The target is a plasmid stabilization protein from Caulobacterales.

Target sequence: MSWKLRLSHEADADLRRITKWLSQPGSGEEARKKLDALKDGIKGVKRDPLRHPIFEPTGGRKCSTRGGYEIHYDVYGDPPGSTTSGRIEVAFLKAPFQDYSTFLG

Starting binder sequence: GLEKMARETLKENGGKGLVADLRRARKRGLTPQDIKILKIVPKILISIHLDLSPEEVEALADMAVKVTFELADAADAAEQ

All structures and effects described here come from computation, and none has been measured by experiment.

The first mutant of the starting binder is K36L+I48W. Both sites lie in helix 3, where K36 grazes target S23 and I48 rests against target I42. Carrying these changes, the binder is predicted to attach much less firmly. No reliable bound arrangement emerges, so new contacts cannot be assigned. Tryptophan may be too bulky for the space beside target I42, although K36L could also contribute.

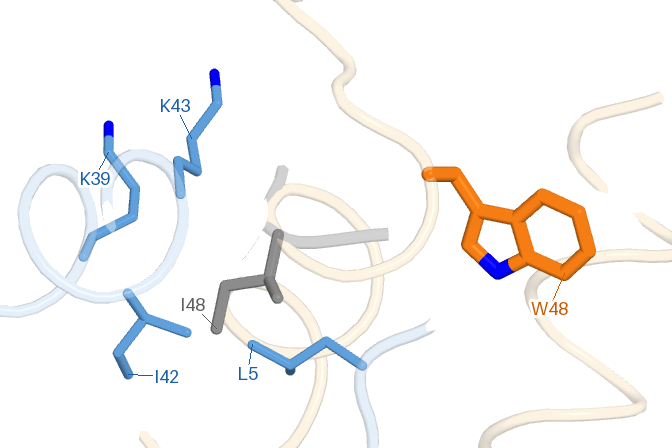
I48W, overlaid on the earlier design's pose near target K39, I42 and K43, with the old side chain in gray, the new one in orange and target residues in blue. Only one of the repeated predictions is pictured each time, with dashes for its possible hydrogen bonds; the text goes by what most predictions agree on, which may be fewer bonds.

N13A+L45M alters a loop asparagine that skims target D12 and a helix 3 leucine that lies against target L15. In silico, the pair should lower affinity. A13 remains marginal to the interface, while M45 meets target L7 instead of L15. Trading a branched leucine for a flexible methionine may loosen the hydrophobic fit, but the two changes are not separated.

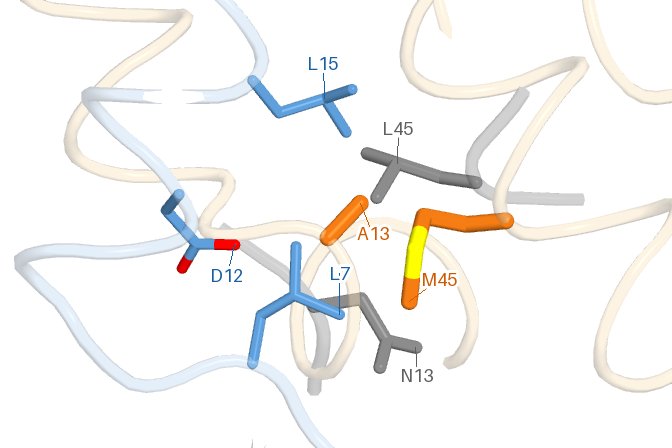
L45M and N13A with target L7, D12 and L15.

L18M+I48T replaces L18 in helix 2, which leans on target R16, and I48, the partner of target I42. Introducing these changes sharply decreases predicted affinity. The complex can no longer be modelled with confidence. Threonine keeps the branching of isoleucine but is smaller and polar, which plausibly suits a hydrophobic contact poorly; an effect of L18M cannot be excluded.

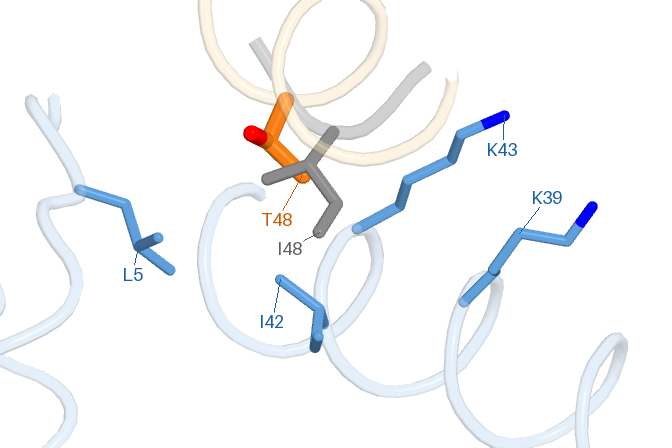
I48T with target L5, K39, I42 and K43.

D21E+I48P lengthens the helix 2 aspartate that forms a salt bridge with target R16 and again replaces the isoleucine beside target I42. With this pair, the binder is expected to hold the target far more weakly. Its placement is again uncertain. Proline lacks the backbone amide hydrogen that a helix needs and may distort helix 3, while the longer glutamate could also misalign the salt bridge.

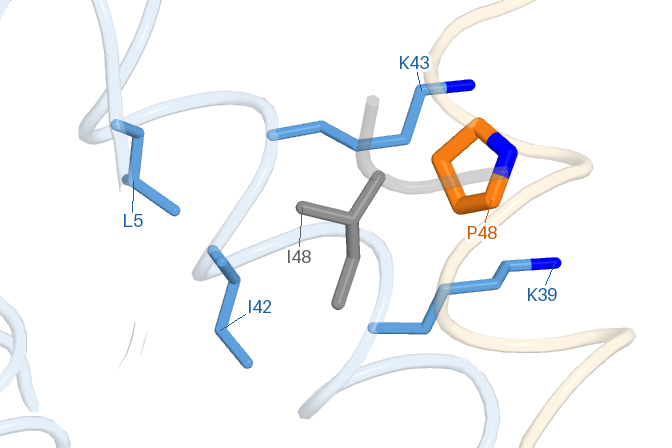
I48P, overlaid on the earlier design's pose near target K39, I42 and K43.

K16E+I40L combines a charge reversal at binder K16, a helix 2 residue with no lasting target contact, and a change at I40 in helix 3, which touches target T19. In silico, this mutant should raise affinity, and it becomes the working design. L40 keeps the T19 contact, and binder G14 gains a backbone hydrogen bond to target D12. A more negative binder may suit a target face rich in lysine and arginine, or leucine may sit better in the helix; neither change can be credited alone.

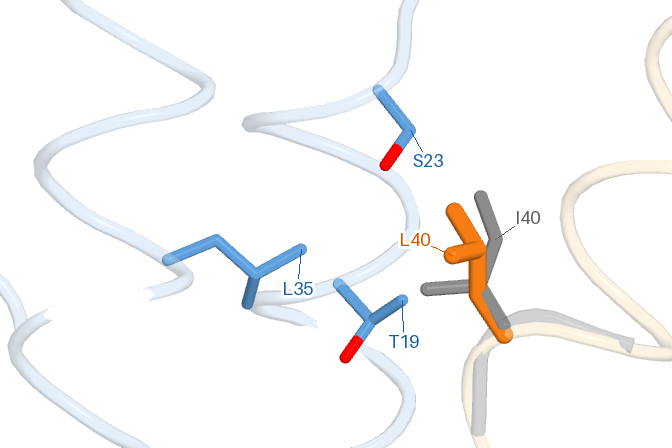
I40L with target T19, S23 and L35.

L18E, made on this new background, puts an acid in place of the leucine that leans on target R16. Introducing it greatly reduces predicted affinity. E18 still lies against the arginine but forms no salt bridge, and the hydrogen bond from binder G14 to target D12 disappears. A carboxylate in a partly buried site, with no charge pairing to repay its loss of water, is a likely cause.

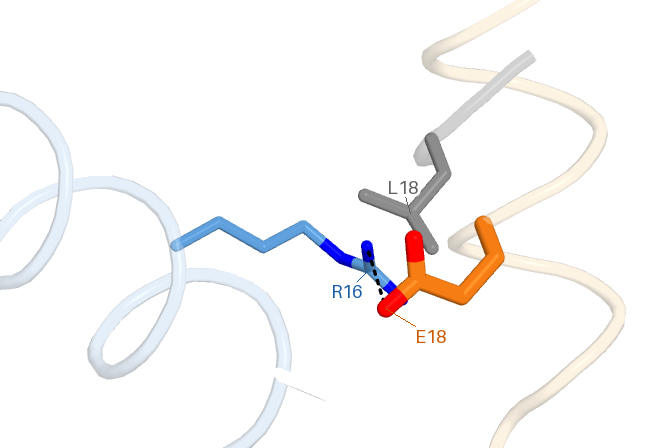
L18E with target R16.

T9F replaces a helix 1 threonine that has no persistent contact with the target. Carrying T9F, the binder is predicted to attach more firmly, and the change joins the working design. F9 also stays clear of the target, but binder I48 now reaches target K43. The hydrogen bond from binder G14 to target D12 is lost, so it appears dispensable. The benefit is probably indirect, perhaps through tighter packing among the binder's own helices.

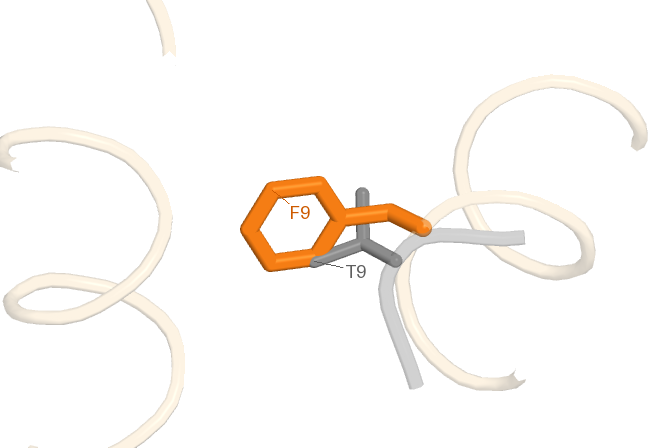
T9F, with no target residue near enough to be drawn.

D21W exchanges the aspartate that both rests on target R16 and pairs with its charge. In silico, it should lower affinity substantially. W21 finds no stable partner on the target, and binder L18 also loses touch with R16. The large, neutral ring apparently cannot stand in for the salt bridge and may push this part of helix 2 away from the arginine.

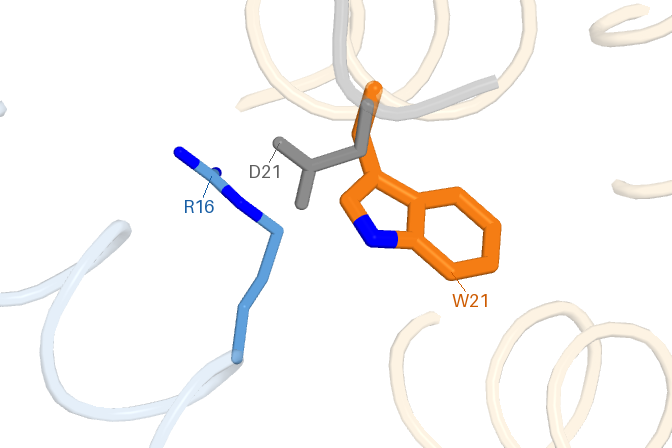
D21W with target R16.

V41I+A74K enlarges a helix 3 valine that contacts target R16 and T19, and adds a charge in helix 4, away from the interface. Introducing the pair leaves predicted affinity essentially unchanged, and it is not retained. I41 keeps both contacts, and K74 makes none. Binder D21 gains a salt bridge to target K20, and binder R28 moves away from the like charge of that lysine, but binder L18 and I48 lose target R16 and K43, respectively. These gains and losses may cancel.

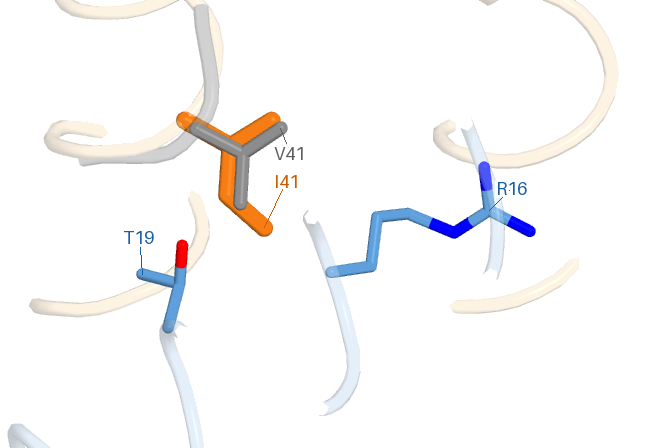
V41I with target R16 and T19.

L38M+P42A changes two residues of binder helix 3, neither in regular contact with the target. The mutant is expected to attach more firmly, and both changes enter the working design. The new side chains remain outside the interface, while binder I48 gains target L7 and binder L18 leaves target R16. Removing a proline may regularize the main binding helix and seat I48 better, although the methionine could equally matter.

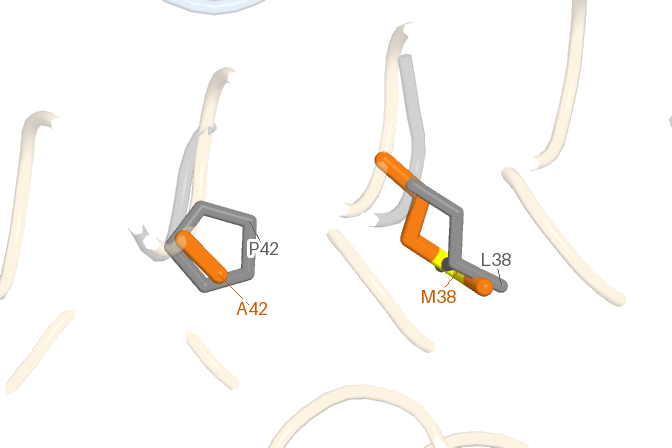
L38M and P42A, with no target residue near enough to be drawn.

D21R+R28A alters two charges in helix 2: D21, paired with target R16, and R28, which sits close to the likewise positive target K20. In silico, affinity should fall steeply. A28 no longer approaches the target, but R21 now presses against R16, and binder I48 loses target L7 and K43. Turning an attraction into a repulsion probably outweighs any relief gained at position 28.

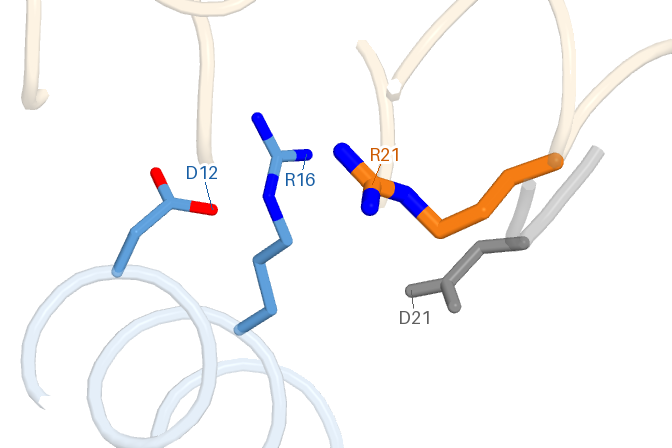
D21R with target D12 and R16.

Q33L replaces a helix 3 glutamine that hydrogen bonds to the backbone of target S23 and touches target P25. Introducing Q33L has little effect on predicted affinity, so the working design keeps glutamine. L33 retains the P25 contact but cannot form the hydrogen bond. That bond may be worth little at the edge of the interface, or nonpolar contact with the proline may compensate.

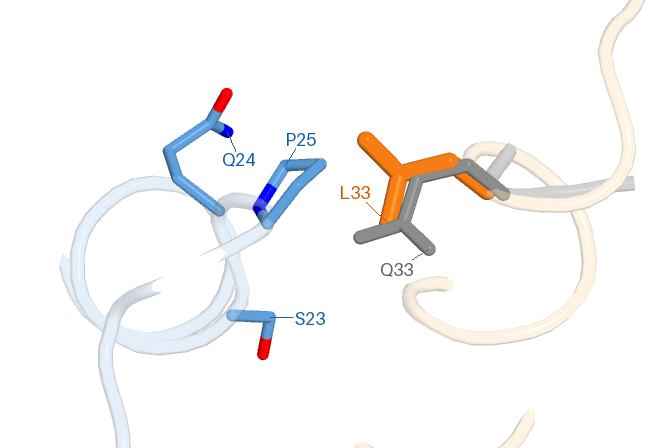
Q33L with target S23, Q24 and P25.

D21N+V41L neutralizes the salt-bridge partner of target R16 and enlarges the valine lying on target R16 and T19. Carrying both, the binder is predicted to attach far less firmly. N21 only brushes R16. L41 keeps the valine's contacts and adds target L15, while binder L45 loses L15 and binder I48 loses target K43. Since asparagine closely matches aspartate in size, the missing charge is a likely cause, though V41L may share in the effect.

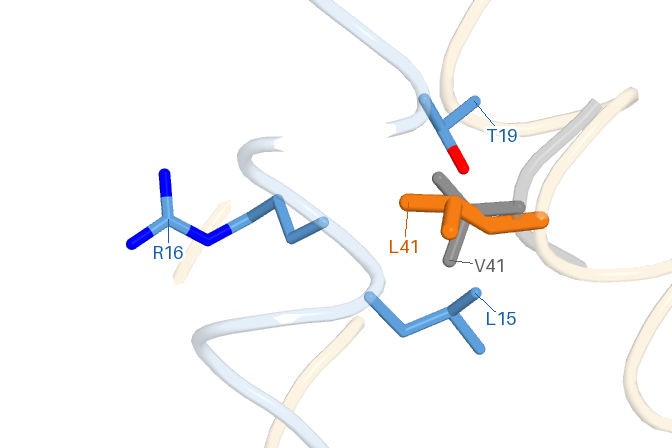
V41L with target L15, R16 and T19.

G17A+V41L pairs the same replacement of the valine on target R16 and T19 with a change at binder G17, a helix 2 glycine that only grazes R16. In silico, the combination should lower affinity. A17 now lies against R16, and binder R28 draws away from target K20. L41 again reaches target L15 as binder L45 loses it, which suggests that the two leucines compete for one surface. The added methyl at position 17 may also crowd the arginine.

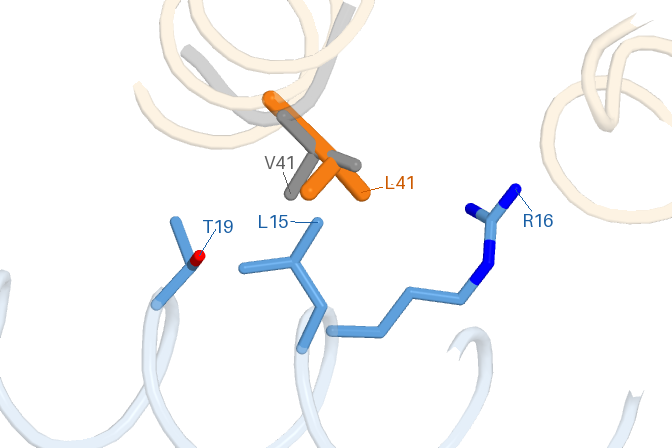
V41L with target L15, R16 and T19, in the mutant that also carries G17A.

G17A alone adds a methyl group where the glycine skirts target R16. Introducing it markedly decreases predicted affinity. A17 makes only glancing contact with target D12 and R16, which does little to explain so large an effect. Glycine may permit a close approach or a backbone shape that alanine disfavors. The double mutant loses less, so V41L may partly offset G17A in that setting.

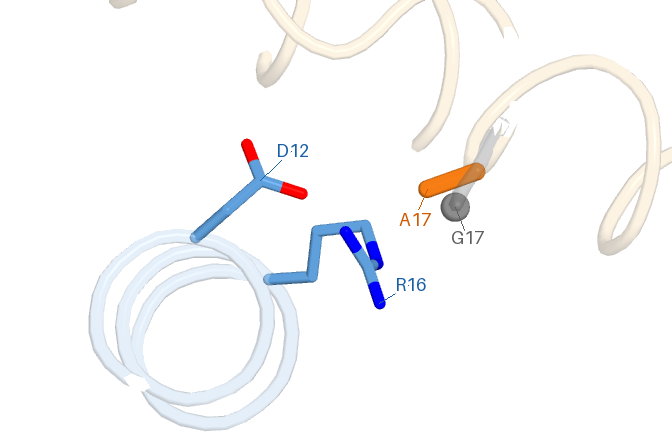
G17A with target D12 and R16.

K4E+A42I changes binder K4 in helix 1 and binder A42 in helix 3, neither of which holds a target contact. The mutant is expected to attach about as firmly as the working design and is not carried forward. Both new residues stay off the target. Binder L18 regains target R16, while binder I48 loses target L7 and K43, an exchange that may roughly balance.

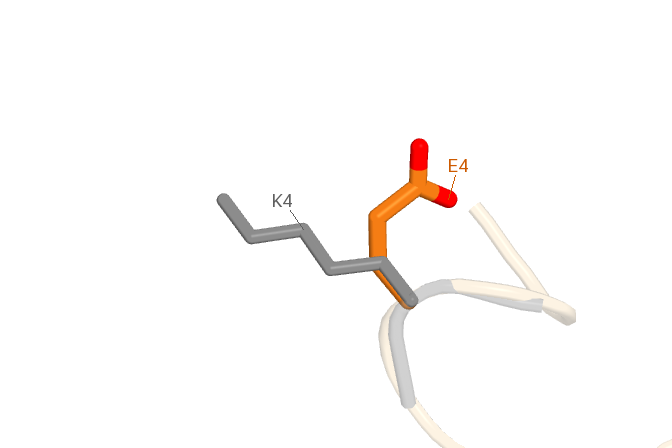
K4E, with no target residue near enough to be drawn.

I48G removes the side chain that now contacts target L7, I42 and K43. In silico, it should lower affinity severely. G48 merely skims target L5, I42 and K46. Binder V41 gains target L15, but farther along the helix binder L40 loses target L35 and binder Q33 loses target P25. This single change suggests that I48 anchors helix 3, with glycine both vacating a hydrophobic site and making the helix more flexible.

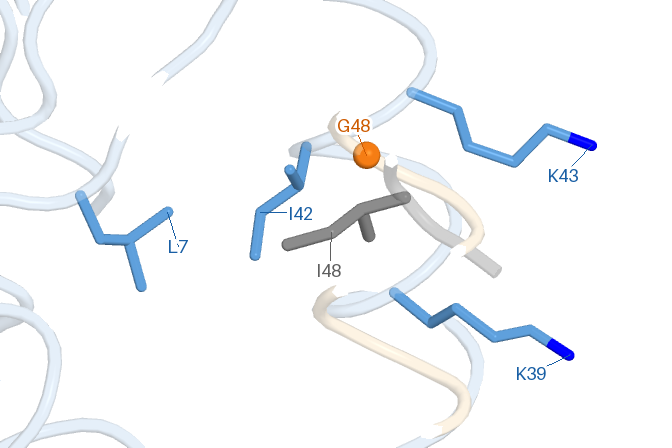
I48G with target L7, K39, I42 and K43.

The best design carries T9F+K16E+L38M+I40L+P42A. It is predicted to bind far more strongly than the starting binder, with a confidently modelled interface.

Final binder sequence: GLEKMAREFLKENGGEGLVADLRRARKRGLTPQDIKIMKLVAKILISIHLDLSPEEVEALADMAVKVTFELADAADAAEQ

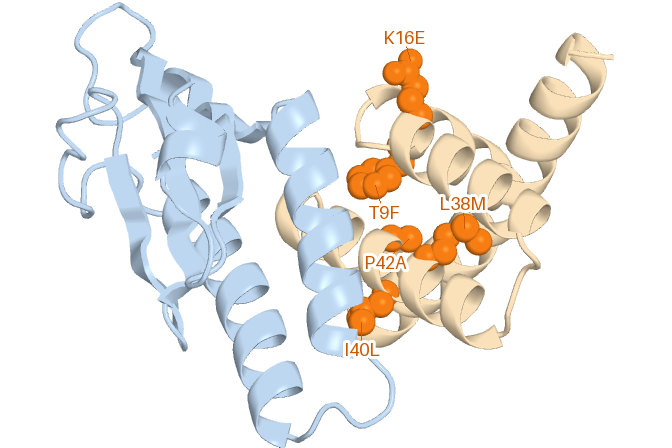
The final complex, with the target in pale blue, the binder in pale orange and side chains that differ from the start as orange spheres.

The predictions favor a binder that lays medium-sized aliphatic side chains from helix 3 along the target: I37 on target K20, L40 on T19 and L35, V41 on R16 and T19, I44 on L15, L35 and K39, L45 on L15, and I48 on L7, I42 and K43. Binder S47 and H49 extend this surface to target K39, L5 and K46. I48 appears especially important, since every mutant replacing it fares much worse. In helix 2, the predictions favor aspartate at 21 to pair with target R16, glycine at 17 and a nonpolar residue at 18. Position 33 accepts glutamine or leucine, and isoleucine seems tolerated at 41.

The models argue against losing or reversing the charge at binder position 21, adding a methyl at 17, placing an acid at 18, or using glycine at 48. Bulky, polar or proline replacements at 48 and methionine at 45 also look unfavorable, though each appears only alongside another change. Four of the five retained changes lie outside the interface, so the predictions favor preserving these contacts while refining the helices that present them.